Designing a minibinder against a universal stress protein

Our starting design is a 91-residue minibinder that meets its target, a universal stress protein from Chlorobiales, with one strand and one helix.

Target sequence: MIKIQRILCPVDFSEASRNAVRYAHEFAKGMGSSLVLLNVVEPRPMAVDMSLSYVPLEEDLEKAAREDLEEIIKTEREQGVEVEAEVEIGTPSEVIISKSRERDVNLIILGSHGKTGLSRLLMGSVAESVVRKAACPVLIVKAEEKEFIEENE

Starting design: MDEPFIRVYLVLPGVTVDFFVKPGNGDLDLDDDDDEELELIIIIDEDDDEDEELSEETRELIRLIARIIKRMLRELREERRRERRRRRRRR

The predicted pose of the binder on its target:
């Protein structure tokens, strides 16, 4: 018997990732799983901005990302899904893989862009890397359903 | 133009499973013909050099995903029917 106890869903606040969160919600509810929403903040080189000593930019970015995630999570919790927010600094694909191991994640749900010409396995560099390296199943959801929403006449 | 409106891929070692939903028409065979305008299609694509036998755990995951997608389909179909009734009322 397979048990999907924890689902990881990376969020970059694009339309693709928001679509993936909707699917992650439905799958978490249907599987009885907890959901981890993860945002990865890419580090900025300090040497590039030598003219001014700003307060740690990474800390400000983390705080803003956490606030944005908490807004999403509020909606999810109102619908009865056990959800947590995680914000990490690093390279997206590496952080996603590392977090999946650290939290004993059983399923990763990723959004993909609905770009013309993309294969189902080459939806973006982050998704491709995660699919290749993940130790658990990966569910990829298509970000834009243009034909369903905009039915042609 | 014939792109599905729900499409997810499940990726495992040596196996990719494509779940997609497309509009049915009056002549298509639907599994649940009673109330379906939409069709869920599952395509299992195995690598040639892999064992063709899926593990029980994988089969259970595929069935679970399919069940959840079918529930989403029913909810979506009910929304469409409510929208049609609203349009008729306003006319």
């Amino acid at each position: 018997m397979i048990k999907i106890q924890r689902i990881l869903c990376p969020v970059d606040f694009s339309e693709a990732s928001r679509n993936a969160v909707r699917y992650a919600h439905e799958f978490a509810k249907g599987m009885g799983s907890s959901l981890v929403l993860l945002n990865v903040v890419e580090p900025r080189p300090m040497a590039v901005d030598m003219s001014l000593s700003y307060v740690p930019l990474e800390e400000d970015l983390e705080k803003a990302a956490r606030e944005d995630l908490e807004e999403i999570i509020k909606t999810e919790r109102e619908q009865g899904v056990e959800v947590e927010a995680e914000v990490e600094i690093g390279t997206p694909s590496e952080v996603i893989i590392s977090k999946s191991r650290e939290r004993d994640v059983n399923l990763i749900i990723l959004g993909s862009h609905g770009k013309t010409g993309l294969s189902r396995l080459l939806m973006g560099s982050v998704a491709e890397s995660v699919v290749r390296k993940a130790a658990c199943p990966v569910l990829i959801v298509k970000a834009e359903e243009k034909e369903f929403i905009e039915e042609n006449e | 133009m014939d792109e599905p409106f729900i499409r997810v891929y499940l990726v495992l070692p040596g196996v990719t499973v494509d779940f997609f939903v497309k509009p049915g028409n009056g002549d298509l065979d639907l599994d649940d013909d009673d109330d379906e305008e939409l069709e869920l299609i599952i395509i299992i694509d195995e690598d040639d050099d892999e064992d063709e036998e899926l593990s029980e755990e994988t089969r259970e995951l595929i069935r679970l995903i399919a069940r959840i997608i079918k529930r989403m389909l029913r909810e979506l179909r009910e929304e469409r029917r409510r929208e049609r009734r609203r349009r008729r009322r306003r006319r």

The binder's first strand pairs with a target strand, making backbone hydrogen bonds from Arg7, Tyr9 and Val11 to the target's Lys142, Ile140 and Val138. The binder's helix lies across the target's N-terminus and the helix bearing Tyr23, Glu26 and Phe27.

All structures and outcomes here are computer predictions, untested by experiment. We compare each mutant with the template, meaning the best design so far.

1. Y9E, on the binder's strand, is expected to help. Glu9 keeps the backbone bond to the target's Ile140 but gives up tyrosine's side-chain contact there, while binder Leu76 picks up the target's Ile149. An acid may suit the nearby target residues Arg120 and Lys142, although no new salt bridge appears. This mutant becomes the template.

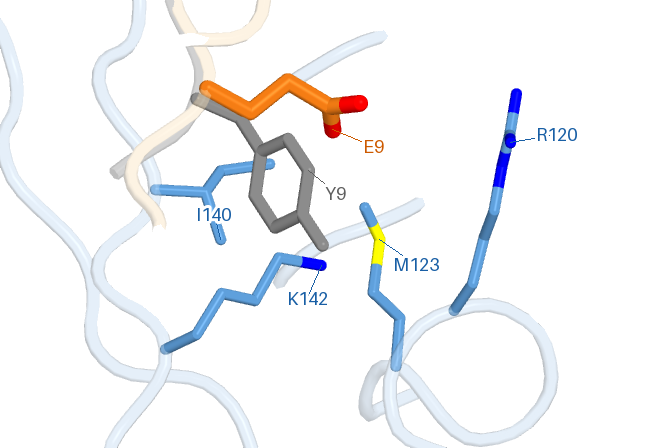
Y9E, with the old side chain in gray, the new in orange, and the target's Arg120, Met123, Ile140 and Lys142 in blue. Throughout, dashed lines are the polar contacts of just the one model drawn; the description keeps to bonds found in a majority of the models.

2. With L10F, one position along, the modelled interface deteriorates sharply. Leu10 rests against the target's Leu139, whereas phenylalanine meets Pro137, and binder Leu61 loses its own hold on that proline. The ring probably fits this space poorly and disturbs its neighbours.

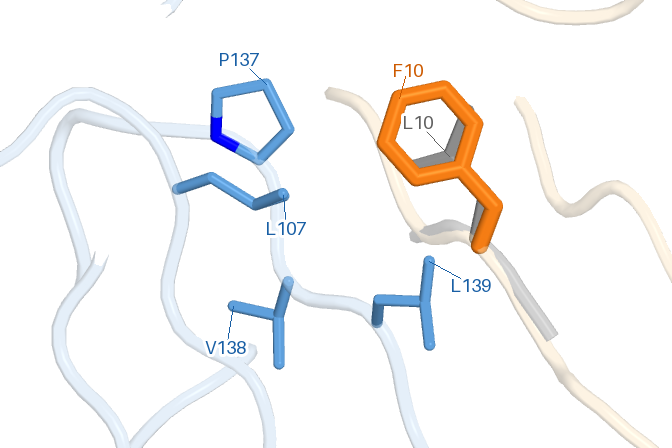
L10F beside the target's Leu107, Pro137, Val138 and Leu139.

3. The mutant combining E3R, E9R, I68F and I69V ranks lower. On the binder's helix, Phe68 trades the target's Met31 for Glu26, and Val69 no longer reaches Phe27. Arg9 keeps its backbone bond, loop position 3 stays unengaged, and the binder settles differently. We cannot single out a cause.

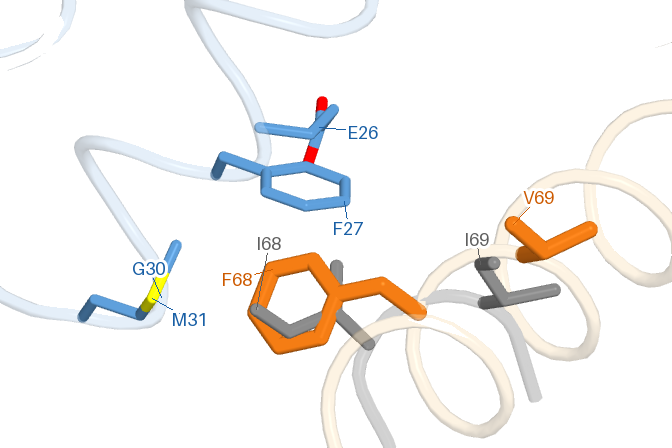
I68F and I69V with the target's Glu26, Phe27, Gly30 and Met31.

4. Together, F5Y, E60K, R71A and L76M give a predicted loss. On the strand, Tyr5 leaves the target's Phe148. On the helix, Lys60 touches the target's Ile2 but lacks glutamate's hydrogen bonds to the N-terminal backbone, Ala71 drops a salt bridge to Glu26, and Met76 lets go of Ile149. Any of these could contribute.

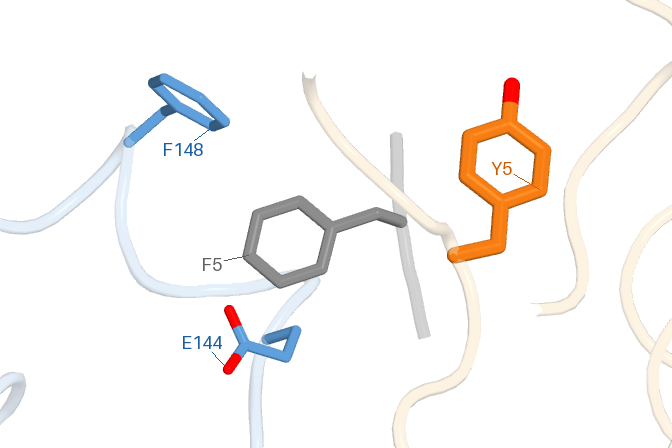
F5Y near the target's Glu144 and Phe148.

5. I68K, in the binder's helix, is expected to hurt badly. Lysine still contacts the target's Phe27, Gly30 and Met31, and even adds a hydrogen bond to the Gly30 backbone. But the binder moves, and its Leu61 comes away from the target's Ile2 and Ile4. This nonpolar patch seems to accommodate a charge poorly.

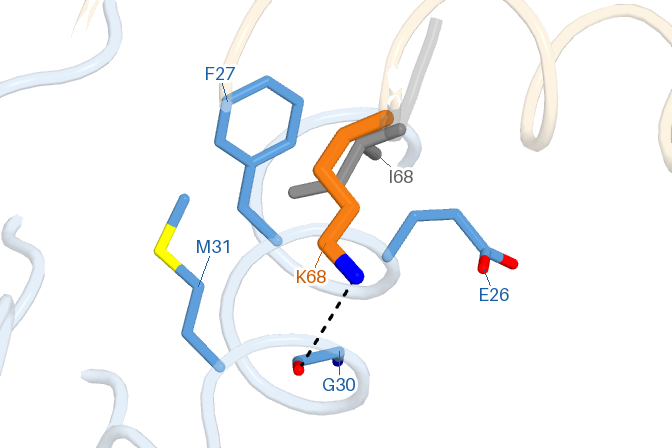
I68K against the target's Glu26, Phe27, Gly30 and Met31.

6. Back on the strand, L10I ranks far lower. Isoleucine retains the target's Leu139 and adds Pro137, so the contacts alone do not explain the drop. Since phenylalanine also fares badly, I infer that this site favors leucine's particular shape: isoleucine is the same size but branches closer to the backbone.

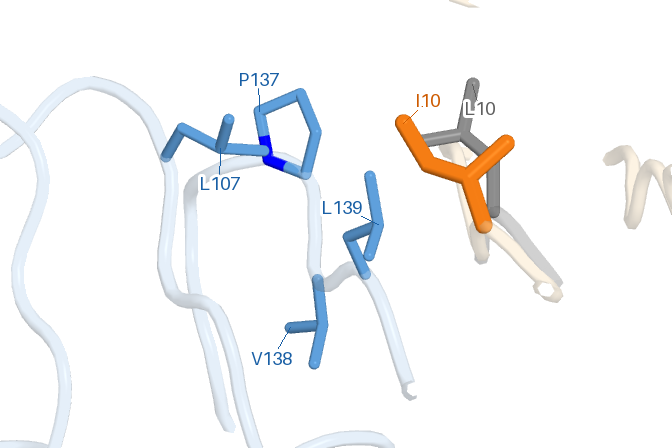
L10I beside the target's Leu107, Pro137, Val138 and Leu139.

7. I6L leaves the ranking about level. At this strand position, leucine keeps the target's Tyr23 and adds Ala143, while binder Val8 loses Tyr23. Either isomer apparently offers enough nonpolar surface to the aromatic ring. The template keeps Ile6.

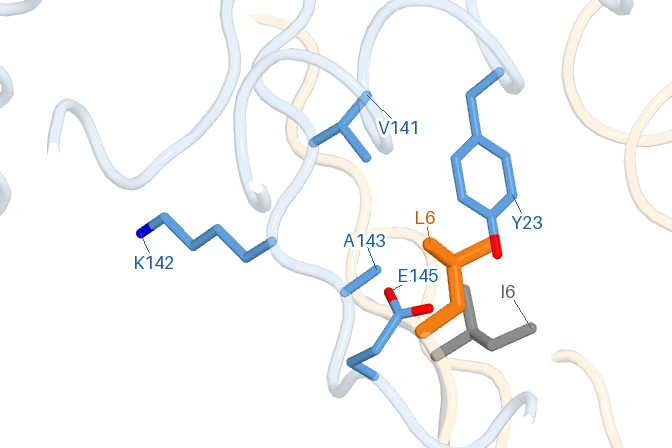
I6L with the target's Tyr23, Lys142 and Ala143.

8. E9L brings a predicted loss. Leucine preserves the backbone bond and restores side-chain contact with the target's Ile140, yet the binder changes position. Tyrosine makes that contact too and also ranks below glutamate, so covering Ile140 seems less valuable than what glutamate offers in these positively charged surroundings.

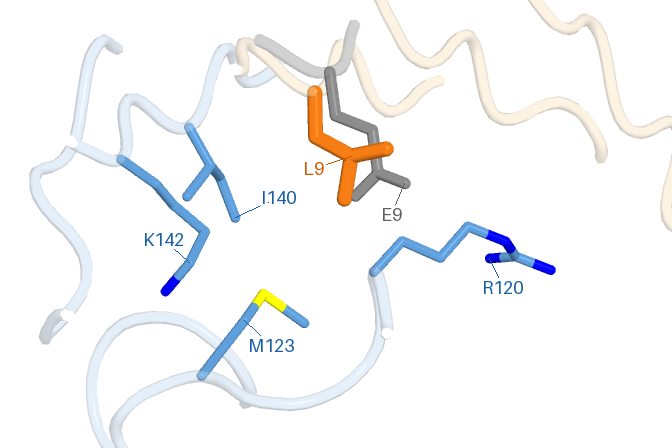
E9L among the target's Arg120, Met123, Ile140 and Lys142.

9. The modelled interface deteriorates with V11A. Alanine maintains the strand's backbone bond to the target's Val138 and still touches Val131. With two fewer methyl groups, it presumably fills that nonpolar space less completely.

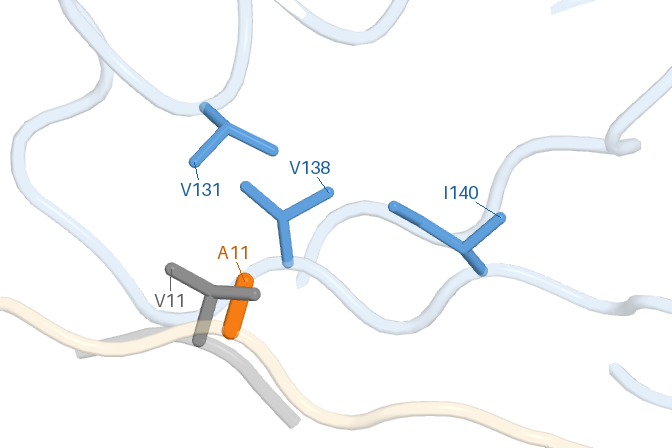
V11A facing the target's Val131, Val138 and Ile140.

10. For L61A, on the helix, we see a large predicted loss. Leu61 nestles among the target's Ile2, Ile4 and Pro137, while alanine only grazes Ile2. Neighbouring binder Glu60 also loses its bond to the Ile2 backbone. Leucine probably anchors this end of the helix by filling a hydrophobic hollow.

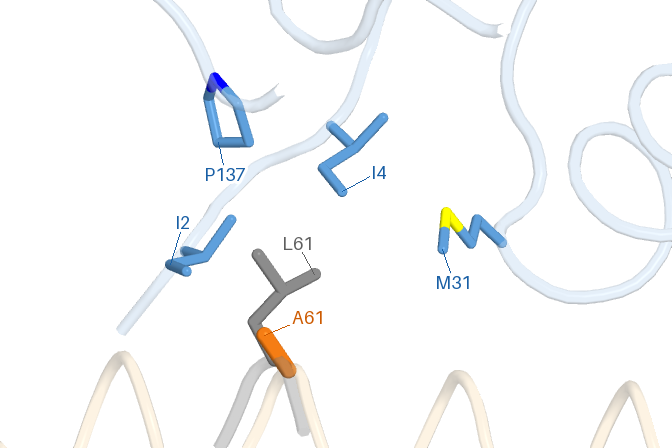
L61A with the target's Ile2, Ile4, Met31 and Pro137.

11. M72E, farther along the helix, is expected to hurt. Methionine lies against the target's Tyr23 and Glu26. Glutamate gives up the tyrosine and sets a negative charge beside Glu26, so lost packing and repulsion are both plausible costs.

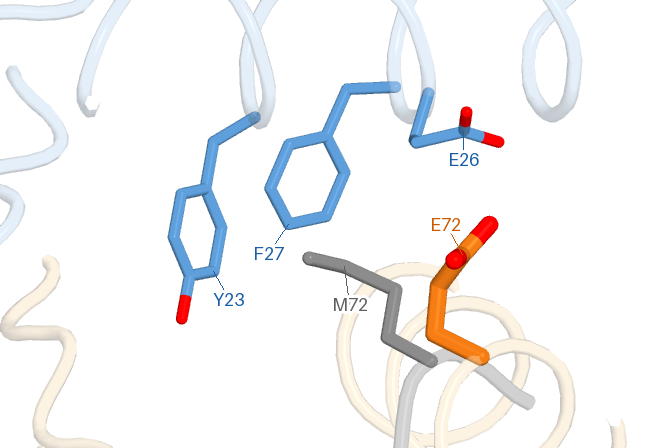
M72E near the target's Tyr23, Glu26 and Phe27.

12. L12A makes little predicted difference. Alanine, like leucine, touches the target's Pro137, suggesting that this strand position needs little bulk. Binder Leu76 loses the target's Ile149 here, as in many mutants, so that contact is a poor guide to outcome. The template keeps Leu12.

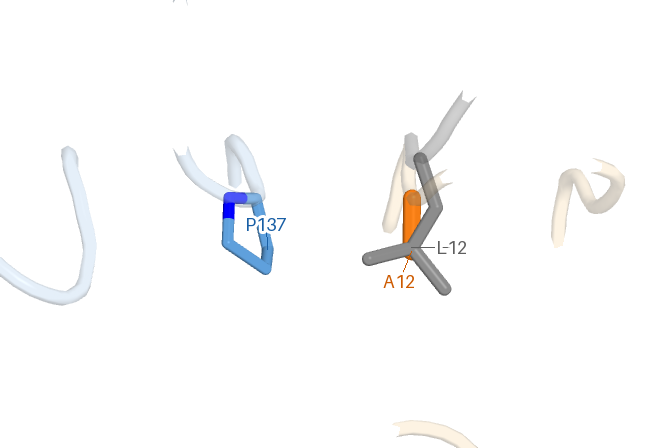
L12A next to the target's Pro137.

13. Combining P4A, V8A, E60R and R84L yields a mutant that ranks lower. On the strand, Ala8 exchanges the target's Tyr23 and Leu139 for Val141. Loop residue Ala4 loses the target's Ile149, helix residue Arg60 loses the N-terminal hydrogen bonds, and position 84 remains unengaged. The binder also moves; lost packing may matter, but no substitution is isolated.

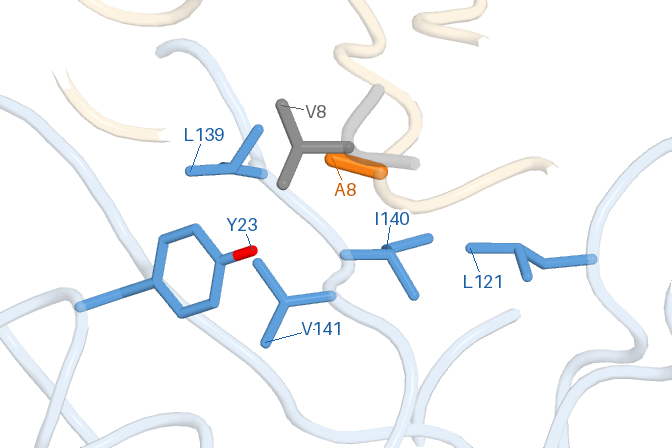
V8A with the target's Tyr23, Leu139 and Val141.

14. With E3G, I6T, L61I and I68V, the modelled interface deteriorates. Gly3, like the glutamate before it, makes no lasting contact, and Thr6 leaves the target's Tyr23. Ile61 keeps only the target's Ile2, whereas Val68 retains the Phe27 patch. The thinner packing at position 61 echoes L61A, though the blame may be shared.

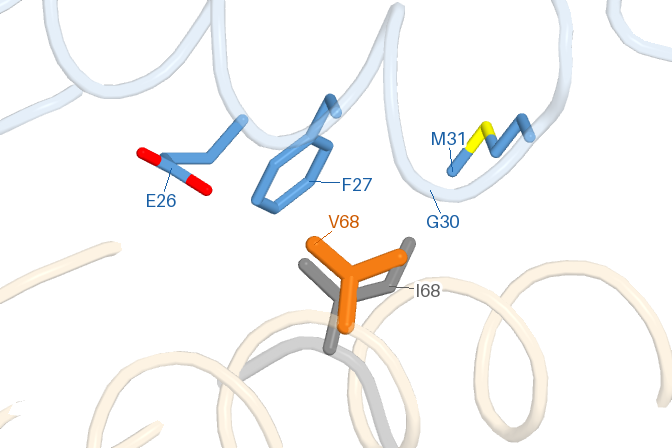
I68V against the target's Glu26, Phe27, Gly30 and Met31.

15. V8I, E9D, L64V and R84G are together expected to hurt. Ile8 keeps the target's Tyr23 and Leu139, helix residue Val64 keeps Met31, Gly84 stays clear, and Asp9 even gains a salt bridge to Lys142. Elsewhere, binder Phe5 loses the target's Phe148 and binder Glu60 its bond to Ile2. The substituted residues' contacts do not explain the result.

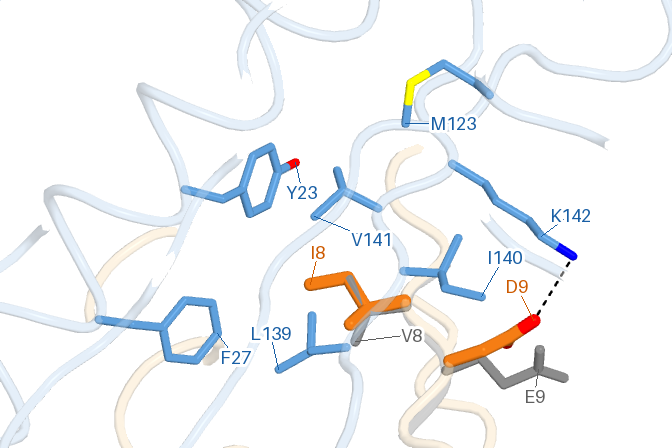
E9D and V8I with the target's Tyr23, Leu139, Ile140 and Lys142.

16. R7D, I65V, R80Y and E83M together produce a predicted gain. Asp7 keeps the backbone bond to the target's Lys142, removes a positive charge beside it, and adds contact with Ala143. On the helix, Val65 retains the target's Phe27, Tyr80 leaves Ile149 and just brushes Phe148, and Met83 newly meets Phe148, as does binder Glu79. Charge relief and added packing are both plausible reasons, but we cannot separate them. All four substitutions carry forward.

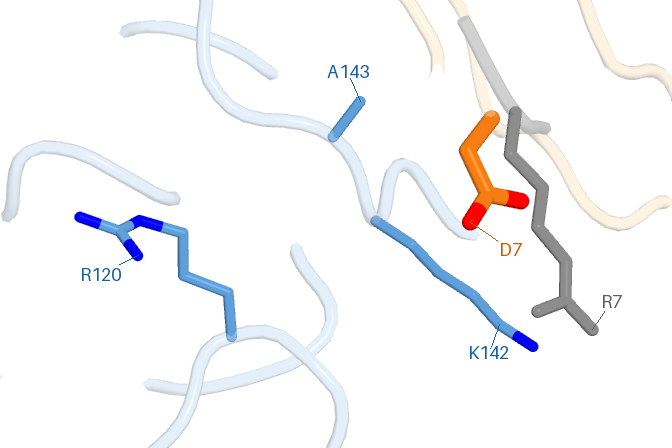
R7D near the target's Arg120, Lys142 and Ala143.

This mutant is the best overall, carrying R7D, Y9E, I65V, R80Y and E83M. It ranks higher than the start, and its interface is predicted with confidence. In this model, binder Glu3, Glu9 and Arg87 form salt bridges with the target's Arg120, Lys142 and Glu151, respectively.

Final design: MDEPFIDVELVLPGVTVDFFVKPGNGDLDLDDDDDEELELIIIIDEDDDEDEELSEETRELIRLVARIIKRMLRELREEYRRMRRRRRRRR

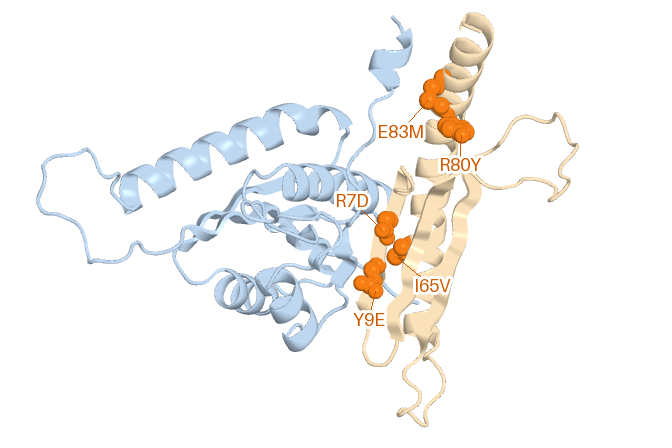
The final complex, with the target in pale blue, the binder in pale orange, and side chains that differ from the start as orange spheres.

So what does this target want? The predictions favor a binder strand paired along the target's Val138 to Lys142, with closely fitted nonpolar side chains: leucine at 10 against Leu139, valine at 11 against Val131, and isoleucine or leucine at 6 against Tyr23. Position 12 tolerates alanine. Near the target's Lys142, they favor glutamate at 9 and, with evidence only from a combined mutant, aspartate at 7.

On the binder's helix, they favor Leu61 among the target's Ile2, Ile4 and Pro137, Ile68 over Phe27 and Met31, and Met72 against Tyr23. More tentatively, they support Glu60 at the target's N-terminus and packing around its Phe148.

They argue against reshaping binder Leu10, shrinking Val11 or Leu61, putting lysine on the Phe27 patch, or putting an acid at position 72, beside the target's Glu26.